The target is glutathione S-transferase from Salvia divinorum.

Target sequence: MGAHGPSILPTDPDNRATARFWAAFVDDKLVSLLGQIWAAEGEKANALVFEKAIEAFVLLEEAFIICSKGKAFFGGDDVGYLDIALGSFIGSIRVIEMMNGTKILDEAKTPHLAGWAERLYSDSLVKDVMLDPHELLEAHKKIQAMSKAASD

Starting minibinder sequence: SRVTVTFTLRRDADGDYVVESVEAPAEILTFESARRILLLAYAASDDPESRDLLLERVRNLISIPLGPRRPAAVDVTIDPLPDGTLRFRFEV

Backbone model:
């Protein structure tokens, strides 16, 4: 994905519409659920919220199979817009899984997305800028501790 | 209350953008990795449509952690600096 390479959006109108639909699905469904889990103060998030997040990933697994057509990424051979839209959250998802002892991106349920996440981490754009999930977890714990102390 | 988030992206020795610094209130730490990835993709793209979509995604990710008190809009200023650095300021 170079500065002067092709657009990250598909040129075919149907593929472009599909990519934009699933990116909106990520925004409308997944991000809200992740935000709810992240905001859970000192307690595990509601089991229903986790079930819905897992269901969203099962749907995204199906989207990956259709969009990738057997290739490495949602964009085919190269990282595209939907790969960026979903892939940008993988670090946050890993932190949430660590916080709660519960898998959301589960290889048993979504094997193609699990493989995709590993390939995306090897991509030069993502590899160098992904924050360490352990460091994010520790920062989150400090914020929660400060918030709890202020309310006591 | 007003929230200002500033991202500073500089070029490395190979000419690729990296995130140099982020100045943000602690309450928006959620999705910080996502915002970094989106802004680097923005900086790497020269396609206006892709840039608009990526920037809008960042604006949304800044407002979501603010919850029900979030503003209707997030203003953004992008400053190219003399040394090739890009500074993004998001204000709510």
């Amino acid at each position: 994905m170079g500065a002067h390479g092709p657009s990250i959006l598909p040129t075919d109108p149907d593929n472009r519409a599909t990519a934009r639909f699933w990116a909106a699905f990520v925004d409308d469904k997944l991000v809200s659920l992740l935000g709810q889990i992240w905001a859970a103060e000192g307690e595990k998030a509601n089991a229903l919220v986790f079930e819905k997040a897992i269901e969203a990933f099962v749907l995204l697994e199906e989207a990956f199979i259709i969009c990738s057509k057997g290739k490495a990424f949602f964009g085919g051979d190269d990282v595209g817009y939907l790969d960026i839209a979903l892939g940008s959250f993988i670090g946050s998802i890993r932190v949430i899984e660590m916080m709660n002892g519960t898998k959301i991106l589960d290889e048993a349920k979504t094997p193609h997305l699990a493989g995709w996440a590993e390939r995306l981490y090897s991509d030069s754009l993502v590899k160098d800028v992904m924050l360490d999930p352990h460091e994010l977890l520790e920062a989150h714990k400090k914020i929660q501790a400060m918030s709890k102390a202020a309310s006591d | 209350s007003r929230v200002t988030v500033t991202f500073t992206l500089r070029r490395d020795a190979d000419g690729d953008y990296v995130v140099e610094s982020v100045e943000a209130p602690a309450e928006i730490l959620t999705f910080e990795s996502a915002r970094r990835i989106l802004l680097l993709a923005y900086a790497a793209s020269d396609d206006p449509e892709s840039r608009d979509l990526l920037l809008e995604r960042v604006r949304n990710l800044i407002s979501i952690p603010l919850g029900p008190r979030r503003p209707a809009a997030v203003d953004v200023t992008i400053d190219p600096l003399p040394d090739g650095t890009l500074r993004f300021r998001f204000e709510v």

Every structure and outcome here is a computed prediction, and none has been measured in a lab.

## Round 1: Positions 33 and 49

We begin with Ser33Phe+Glu49Ala. Ser33, in the binder's first helix, only grazes the target. Glu49, in the second, lies against target Leu9 and forms a salt bridge with target Arg20.

Compared with the starting design, predicted binding is worse. Phe33 finds no steady partner, Ala49 meets target Pro6, and the binder shifts. Losing the charge pair may contribute.

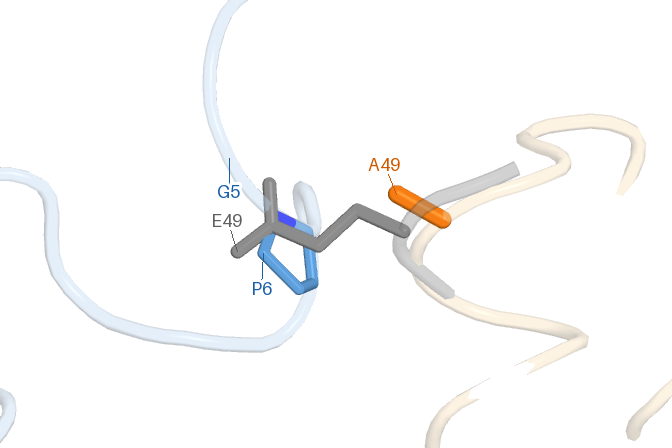
Glu49Ala near target Gly5 and Pro6, with the old binder overlaid on the new pose, the old side chain gray, the new one orange and target residues blue. Throughout, dashed lines are the polar contacts of just the one model drawn; only those that persist from model to model count as bonds in the text.

## Round 2: Positions 30 and 67

Next comes Thr30Ile+Gly67Ser, both in loops. Thr30 touches and hydrogen-bonds to target Trp38, while Gly67 has no steady contact.

The predicted verdict is strongly favorable, and this becomes our working design. Ile30 nestles among target Trp38, Ser92, Val95 and Ile96, and its backbone hydrogen-bonds to that serine. Ser67 stays unengaged, so the likely explanation is a greasy side chain meeting a largely hydrophobic patch.

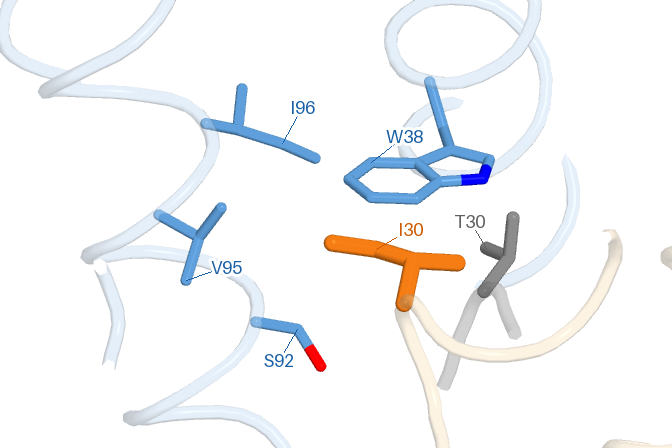
Thr30Ile with target Trp38, Ser92, Val95 and Ile96.

## Round 3: Positions 30, 31 and 57

Now take Ile30Thr+Phe31Tyr+Arg57Ala. Ile30 occupies that patch, and neighboring Phe31 touches target Val31, Leu34, Gly35 and Phe89. Arg57, in the second helix, pairs with target Asp27.

This binder is predicted to engage far less tightly than the working design. No reliable pose emerges, so contacts cannot explain why, although a more polar loop is a reasonable suspect.

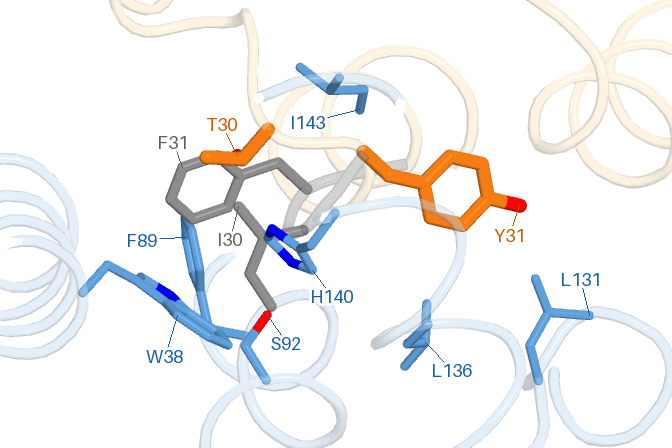
Phe31Tyr and Ile30Thr with target residues including Trp38, Phe89 and Ser92.

## Round 4: Positions 26, 34 and 50

Consider Ala26Tyr+Ala34Gln+Ser50Val. Loop residue Ala26 touches target Ile143, first-helix Ala34 faces target Ser88 and Phe89, and second-helix Ser50 hydrogen-bonds to target Ser7.

Under these edits, the interface is expected to become much weaker. Tyr26 keeps its partner, Gln34 adds a hydrogen bond to target Ser92, and Val50 meets target Ile8 and Leu9. But binder Leu38 and Ala41 lose contacts, suggesting that the longer glutamine props the first helix away.

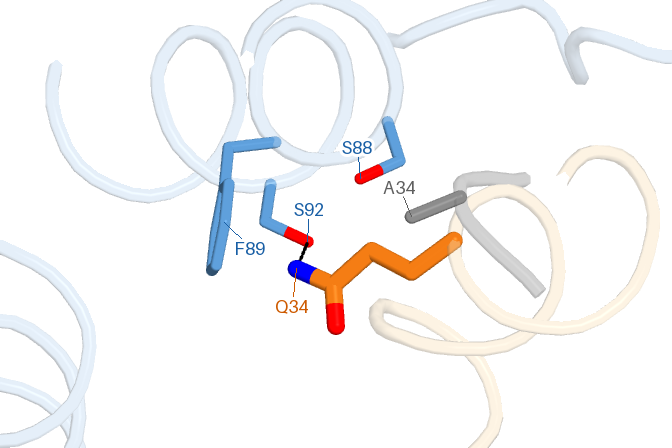
Ala34Gln with target Ser88, Phe89 and Ser92.

## Round 5: Positions 26, 34, 37 and 46

Here we have Ala26Pro+Ala34Gly+Ile37Leu+Asp46Ser. The alanines sit as before, first-helix Ile37 touches target Ser88 and Val129, and loop residue Asp46 skims target His4 and Gly5.

In this variant, modelled binding is stronger, and all four edits carry forward. Leu37 reaches target Ile84, Gly87 and Val126, Pro26 keeps target Ile143, and Gly34 and Ser46 make only glancing contact. Perhaps glycine leaves room for leucine to settle, though no edit is tested alone.

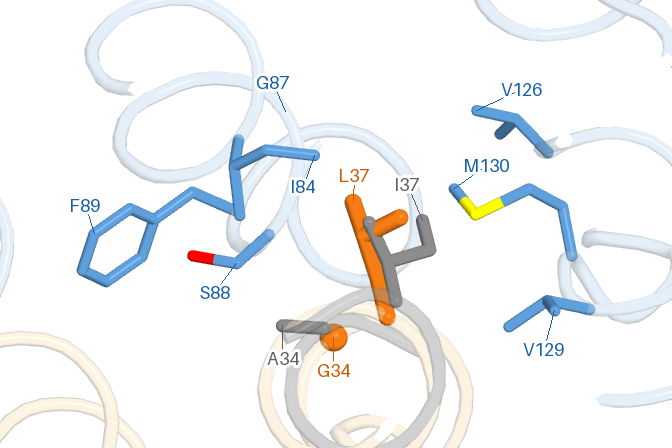
Ile37Leu and Ala34Gly with target residues including Ile84, Gly87, Ser88 and Val126.

## Round 6: Positions 33 and 36

Ser33Ala+Arg36Val changes the first helix. Ser33 now touches target Met130 and hydrogen-bonds to the backbone of target Leu131, while Arg36 hardly reaches the target.

Against the working design, predicted binding is far worse. Ala33 loses its hold, and Val36 only brushes target Val129. The missing hydroxyl is a plausible cause.

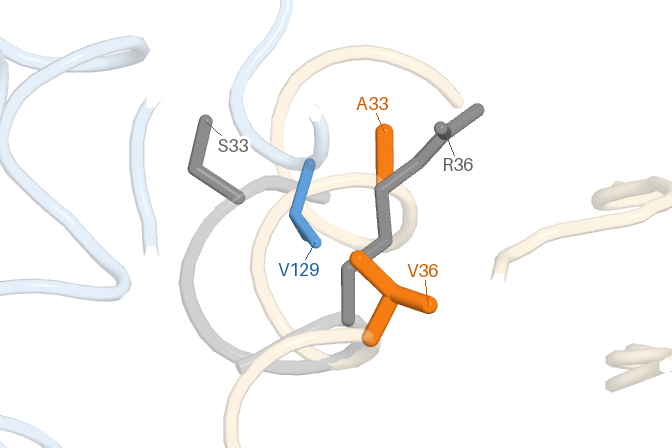
Ser33Ala and Arg36Val near target Val129, with the old binder overlaid on the new pose.

## Round 7: Positions 40, 46 and 69

We turn to Leu40Val+Ser46Arg+Arg69Val. First-helix Leu40 rests on target Val129, Ser46 skims target Gly5 and Pro6, and loop residue Arg69 hydrogen-bonds to the backbone of target Ala39.

The computed verdict is roughly neutral, so the working design stays. Val40 keeps its partner, Arg46 finds target Met1, and Val69 lets go. Either these contacts matter little or the changes cancel.

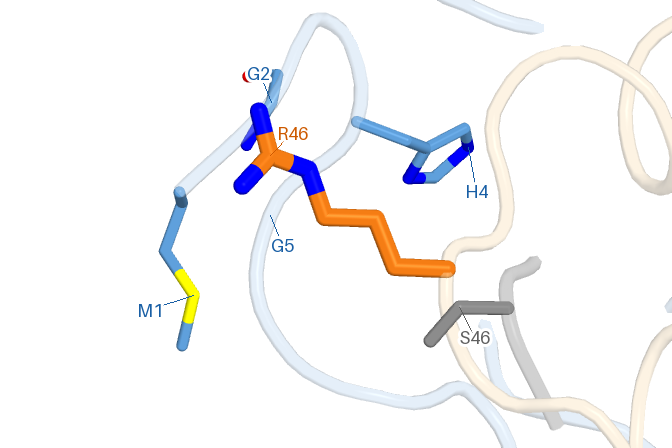
Ser46Arg with target Met1, Gly2, His4 and Gly5.

## Round 8: Positions 36, 57, 65 and 69

Next is Arg36Ile+Arg57Tyr+Pro65Phe+Arg69Gly. Arg36 is peripheral, Arg57 engages target Asp27, Tyr81 and Ala85, second-helix Pro65 touches target Trp38, and Arg69 holds target Ala39.

This binder is predicted to hold far less tightly. Tyr57 hydrogen-bonds to target Asp27, but the other three have no steady contact. The pose shifts, bringing binder Asp12 and Asp16 near target Asp128, where like charges may repel.

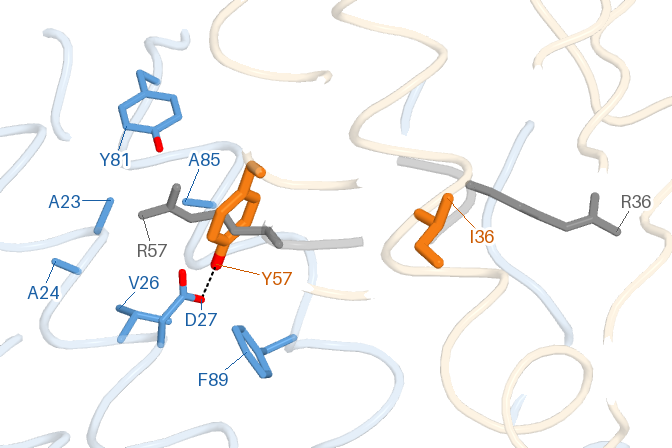
Arg57Tyr and Arg36Ile with target residues including Asp27, Tyr81 and Ala85.

## Round 9: Positions 50, 54 and 69

Now consider Ser50Ala+Leu54Val+Arg69Gln. Ser50 currently makes only light contact, second-helix Leu54 spans target Ile8 and Tyr81, and Arg69 still holds target Ala39.

The interface is expected to weaken. Ala50 gains target Ile8 and Leu9, but Val54 reaches only target Tyr81, and Gln69 loses the hydrogen bond. Binder Phe31, Asn60 and Ile64 also shed contacts, so several small losses may add up.

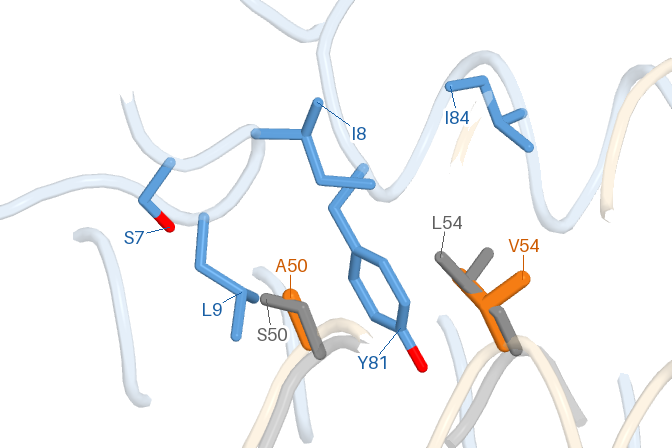
Leu54Val and Ser50Ala with target residues including Ile8, Leu9 and Tyr81.

## Round 10: Positions 29, 44, 68 and 69

Take Leu29Gly+Ala44Val+Pro68Glu+Arg69Val. In the loops, Leu29 touches target Leu136, Pro68 covers target Gly35, Trp38 and Ala39, and Arg69 shares that alanine. First-helix Ala44 grazes target Pro6.

Modelled binding is weaker than in the working design. Val44 finds target Met1, but all three loop positions largely disengage. Since Arg69Val appeared in a neutral round, suspicion falls more on losing Leu29 and Pro68.

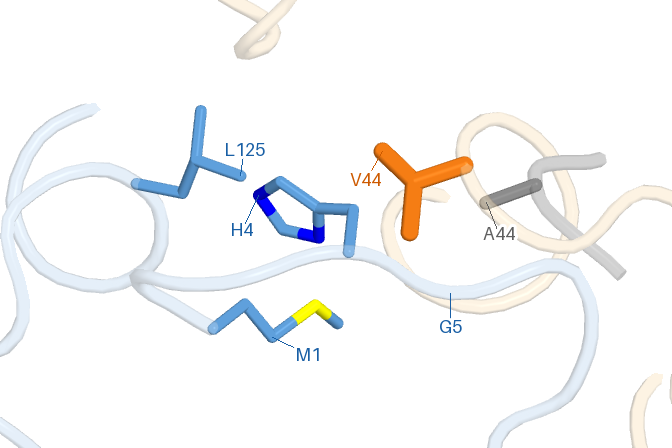
Ala44Val with target Met1, His4, Gly5 and Leu125.

## Round 11: Positions 31 and 38

Here is Phe31Val+Leu38His. Phe31 now leans on target Trp38 and Ser92, and first-helix Leu38 on target Ser88.

Set against the working design, predicted binding is much worse. Val31 scarcely reaches target Ser92, and His38 meets target Ile84 as binder Ala41 loses it. Both removing an aromatic ring and introducing a polar one could hurt.

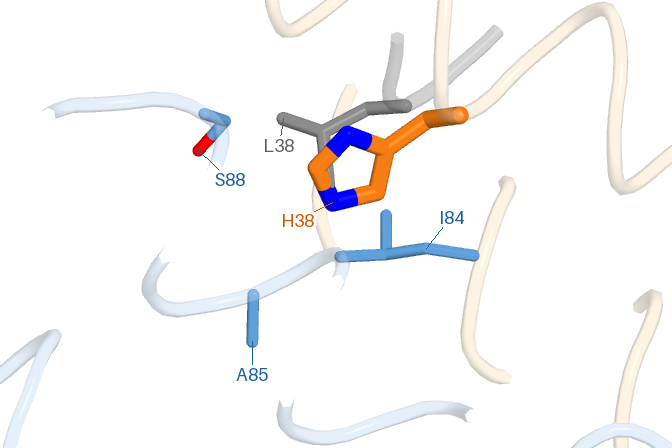
Leu38His with target Ile84, Ala85 and Ser88.

## Round 12: Positions 34, 49 and 53

We move to Gly34Ala+Glu49Ala+Leu53Tyr. Gly34 skims target Ser88, Glu49 pairs with target Arg20, and second-helix Leu53 touches target Tyr81.

The predicted verdict is strongly unfavorable. Ala34 presses on target Ser88, and Tyr53 hydrogen-bonds to target Asp27, but Ala49 cannot form the salt bridge. That echoes round 1 and suggests the charge matters.

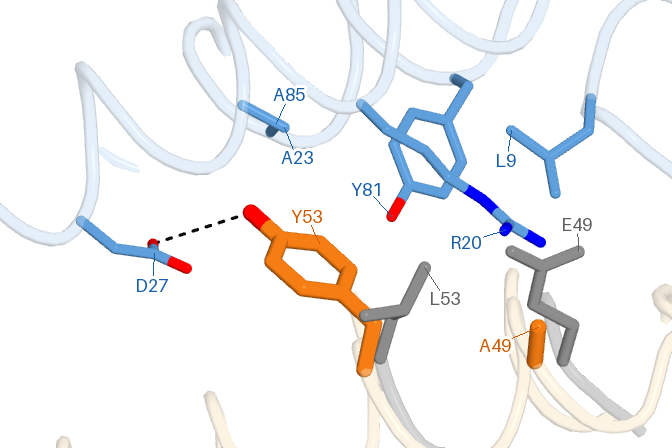
Leu53Tyr and Glu49Ala with target residues including Arg20, Asp27 and Tyr81.

## Round 13: Positions 38 and 68

Next comes Leu38Tyr+Pro68Ser. Leu38 sits against target Ser88, and Pro68 against target Gly35, Trp38 and Ala39.

This binder is predicted to engage much less tightly. Tyr38 moves to target Ile84 and Ala85, hydrogen-bonding to the latter's backbone, while Ser68 disengages. Tyrosine may crowd the helix just as the loop loses its nonpolar support.

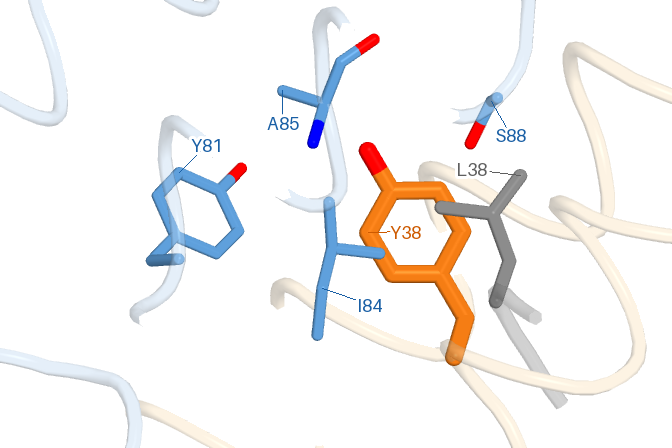
Leu38Tyr with target Tyr81, Ile84, Ala85 and Ser88.

## Round 14: Positions 37, 38 and 49

Consider Leu37Tyr+Leu38Gln+Glu49Asp. Leu37 lies among target Ile84, Gly87 and Val126, Leu38 meets target Ser88, and Glu49 reaches target Leu9 and Arg20.

The interface is expected to become far weaker. Tyr37 adds target Ser88 and Met130, Gln38 hydrogen-bonds to that serine, and the shorter Asp49 pairs with target Arg16 instead. These contacts do not explain the drop, though losses at binder Glu32, Asn60 and Ile64 may contribute.

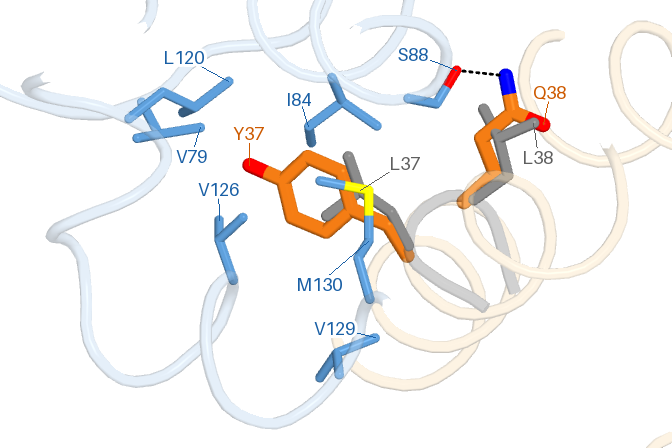
Leu37Tyr and Leu38Gln with target residues including Ile84, Ser88, Val126 and Met130.

## Round 15: Positions 37, 38, 60 and 61

Now we have Leu37Tyr+Leu38His+Asn60Met+Leu61Tyr. Leu37 and Leu38 sit as before. In the second helix, Asn60 touches target Val31, and Leu61 touches target Phe89.

Modelled binding is far weaker than in the working design. Tyr37 spreads to target Val129 and Met130, His38 hydrogen-bonds to target Ser88, Met60 meets target Asp27, and Tyr61 adds target Val31. Yet binder Ile30 and Phe31 lose some partners, so the added bulk may unseat their loop.

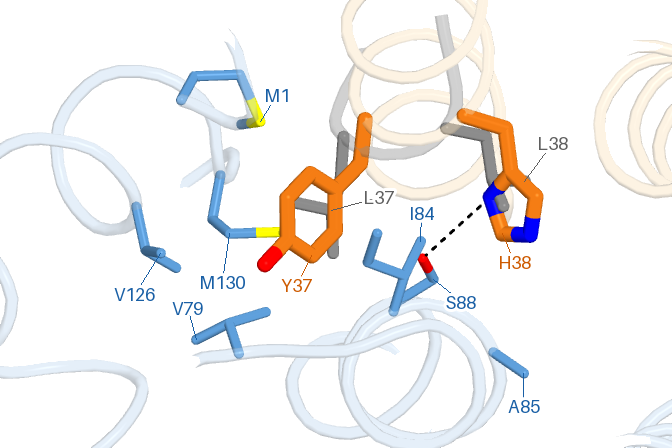
Leu37Tyr and Leu38His with target residues including Ile84, Ser88, Val126 and Met130.

## Round 16: Positions 26, 30, 34 and 46

Pro26Ala+Ile30Thr+Gly34Ala+Ser46Asp restores four starting residues. Pro26 touches target Ile143, Ile30 covers target Trp38, Ser92 and Val95, and the other two make slight contact.

Compared with the working design, predicted binding is far worse. Thr30 loses target Val95, Ala26 loosens, and Asp46 has no steady partner. Ala34 meets target Ser88 while binder Leu37 and Leu38 lose contacts. This fits our reading of isoleucine and glycine without separating their effects.

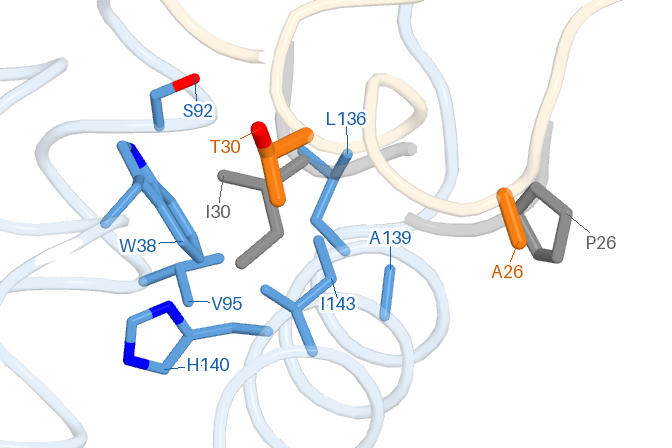
Ile30Thr and Pro26Ala with target residues including Trp38, Ser92, Val95 and Ile143.

## Round 17: Positions 50, 57 and 64

Ser50Val+Arg57Ala+Ile64Leu runs along the second helix. Ser50 grazes target Ser7, Ile8 and Leu9. Arg57 has a salt bridge to target Asp27 and hydrogen bonds to target Ala23 and Tyr81. Ile64 touches target Val31 and Leu34.

The computed verdict is favorable, and all three edits carry forward. Val50 settles onto target Ile8 and Leu9, Leu64 adds target Gly35 and Trp38, and Ala57 hardly makes contact. Better hydrophobic packing may outweigh arginine's polar bonds, which must compete with water.

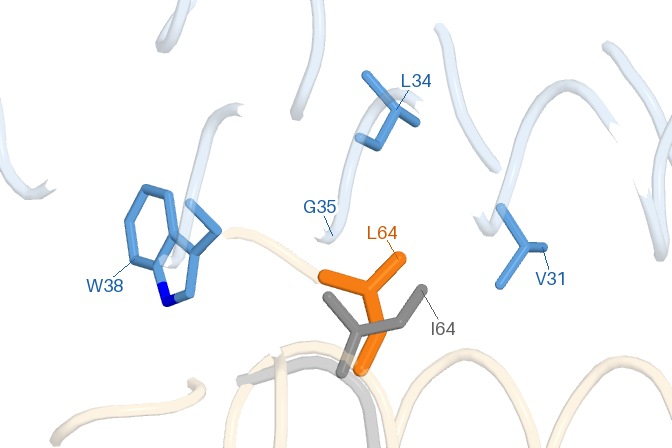
Ile64Leu with target Val31, Leu34, Gly35 and Trp38.

## Round 18: Positions 30, 45 and 61

Take Ile30His+Ser45Met+Leu61Ala. Ile30 now touches target Trp38, Ser92, Val95 and His140, loop residue Ser45 has no steady partner, and Leu61 rests on target Phe89.

This binder is predicted to hold far less tightly. His30 occupies much the same patch, Met45 finds target Ile8, and Ala61 keeps its partner, but binder Leu29, Glu32 and Ser33 each lose a contact. Polar histidine may suit the patch poorly, and alanine offers less surface to bury.

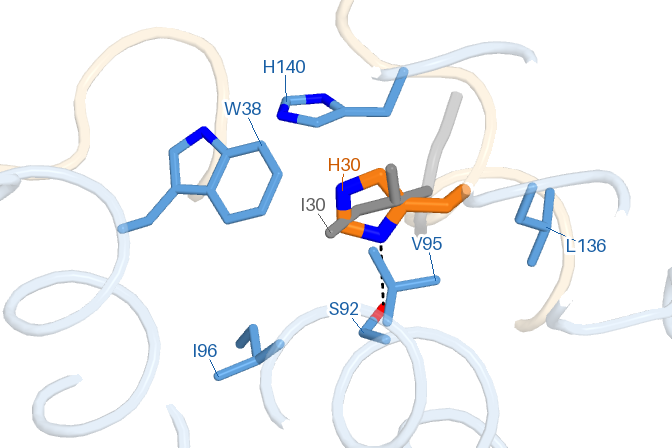
Ile30His with target residues including Trp38, Ser92, Val95 and Leu136.

## What this target wants

The best design comes from round 17, with predicted binding far better than at the start. It carries Ala26Pro+Thr30Ile+Ala34Gly+Ile37Leu+Asp46Ser+Ser50Val+Arg57Ala+Ile64Leu+Gly67Ser.

Final sequence: SRVTVTFTLRRDADGDYVVESVEAPPEILIFESGRRLLLLAYAASSDPEVRDLLLEAVRNLISLPLSPRRPAAVDVTIDPLPDGTLRFRFEV

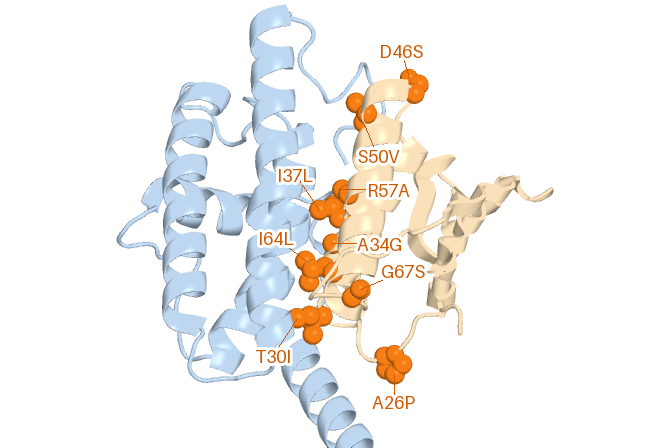
The final complex, with the target pale blue, the binder pale orange and side chains that differ from the start as orange spheres.

Because edits always came in groups, each position's role is an inference. The predictions favor nonpolar cover around target Trp38, supplied by binder Ile30, Phe31, Leu64 and Pro68. Along target Ile84 to Ser88, they favor a tiny residue at binder position 34 and leucines at 37 and 38. Binder Val50 covers target Ile8 and Leu9, while binder Leu29, Leu54 and Leu61 add further hydrophobic support.

Two polar features look worth keeping: the hydroxyl of binder Ser33 at the backbone of target Leu131, and the charge of binder Glu49 beside target Arg16 and Arg20. The salt bridge to target Asp27 appears dispensable when packing improves elsewhere.

The predictions disfavor polar side chains at binder position 30, shrinking Phe31, enlarging Gly34, replacing Pro68, and bulkier or more polar residues at 37 and 38, even when they add a hydrogen bond.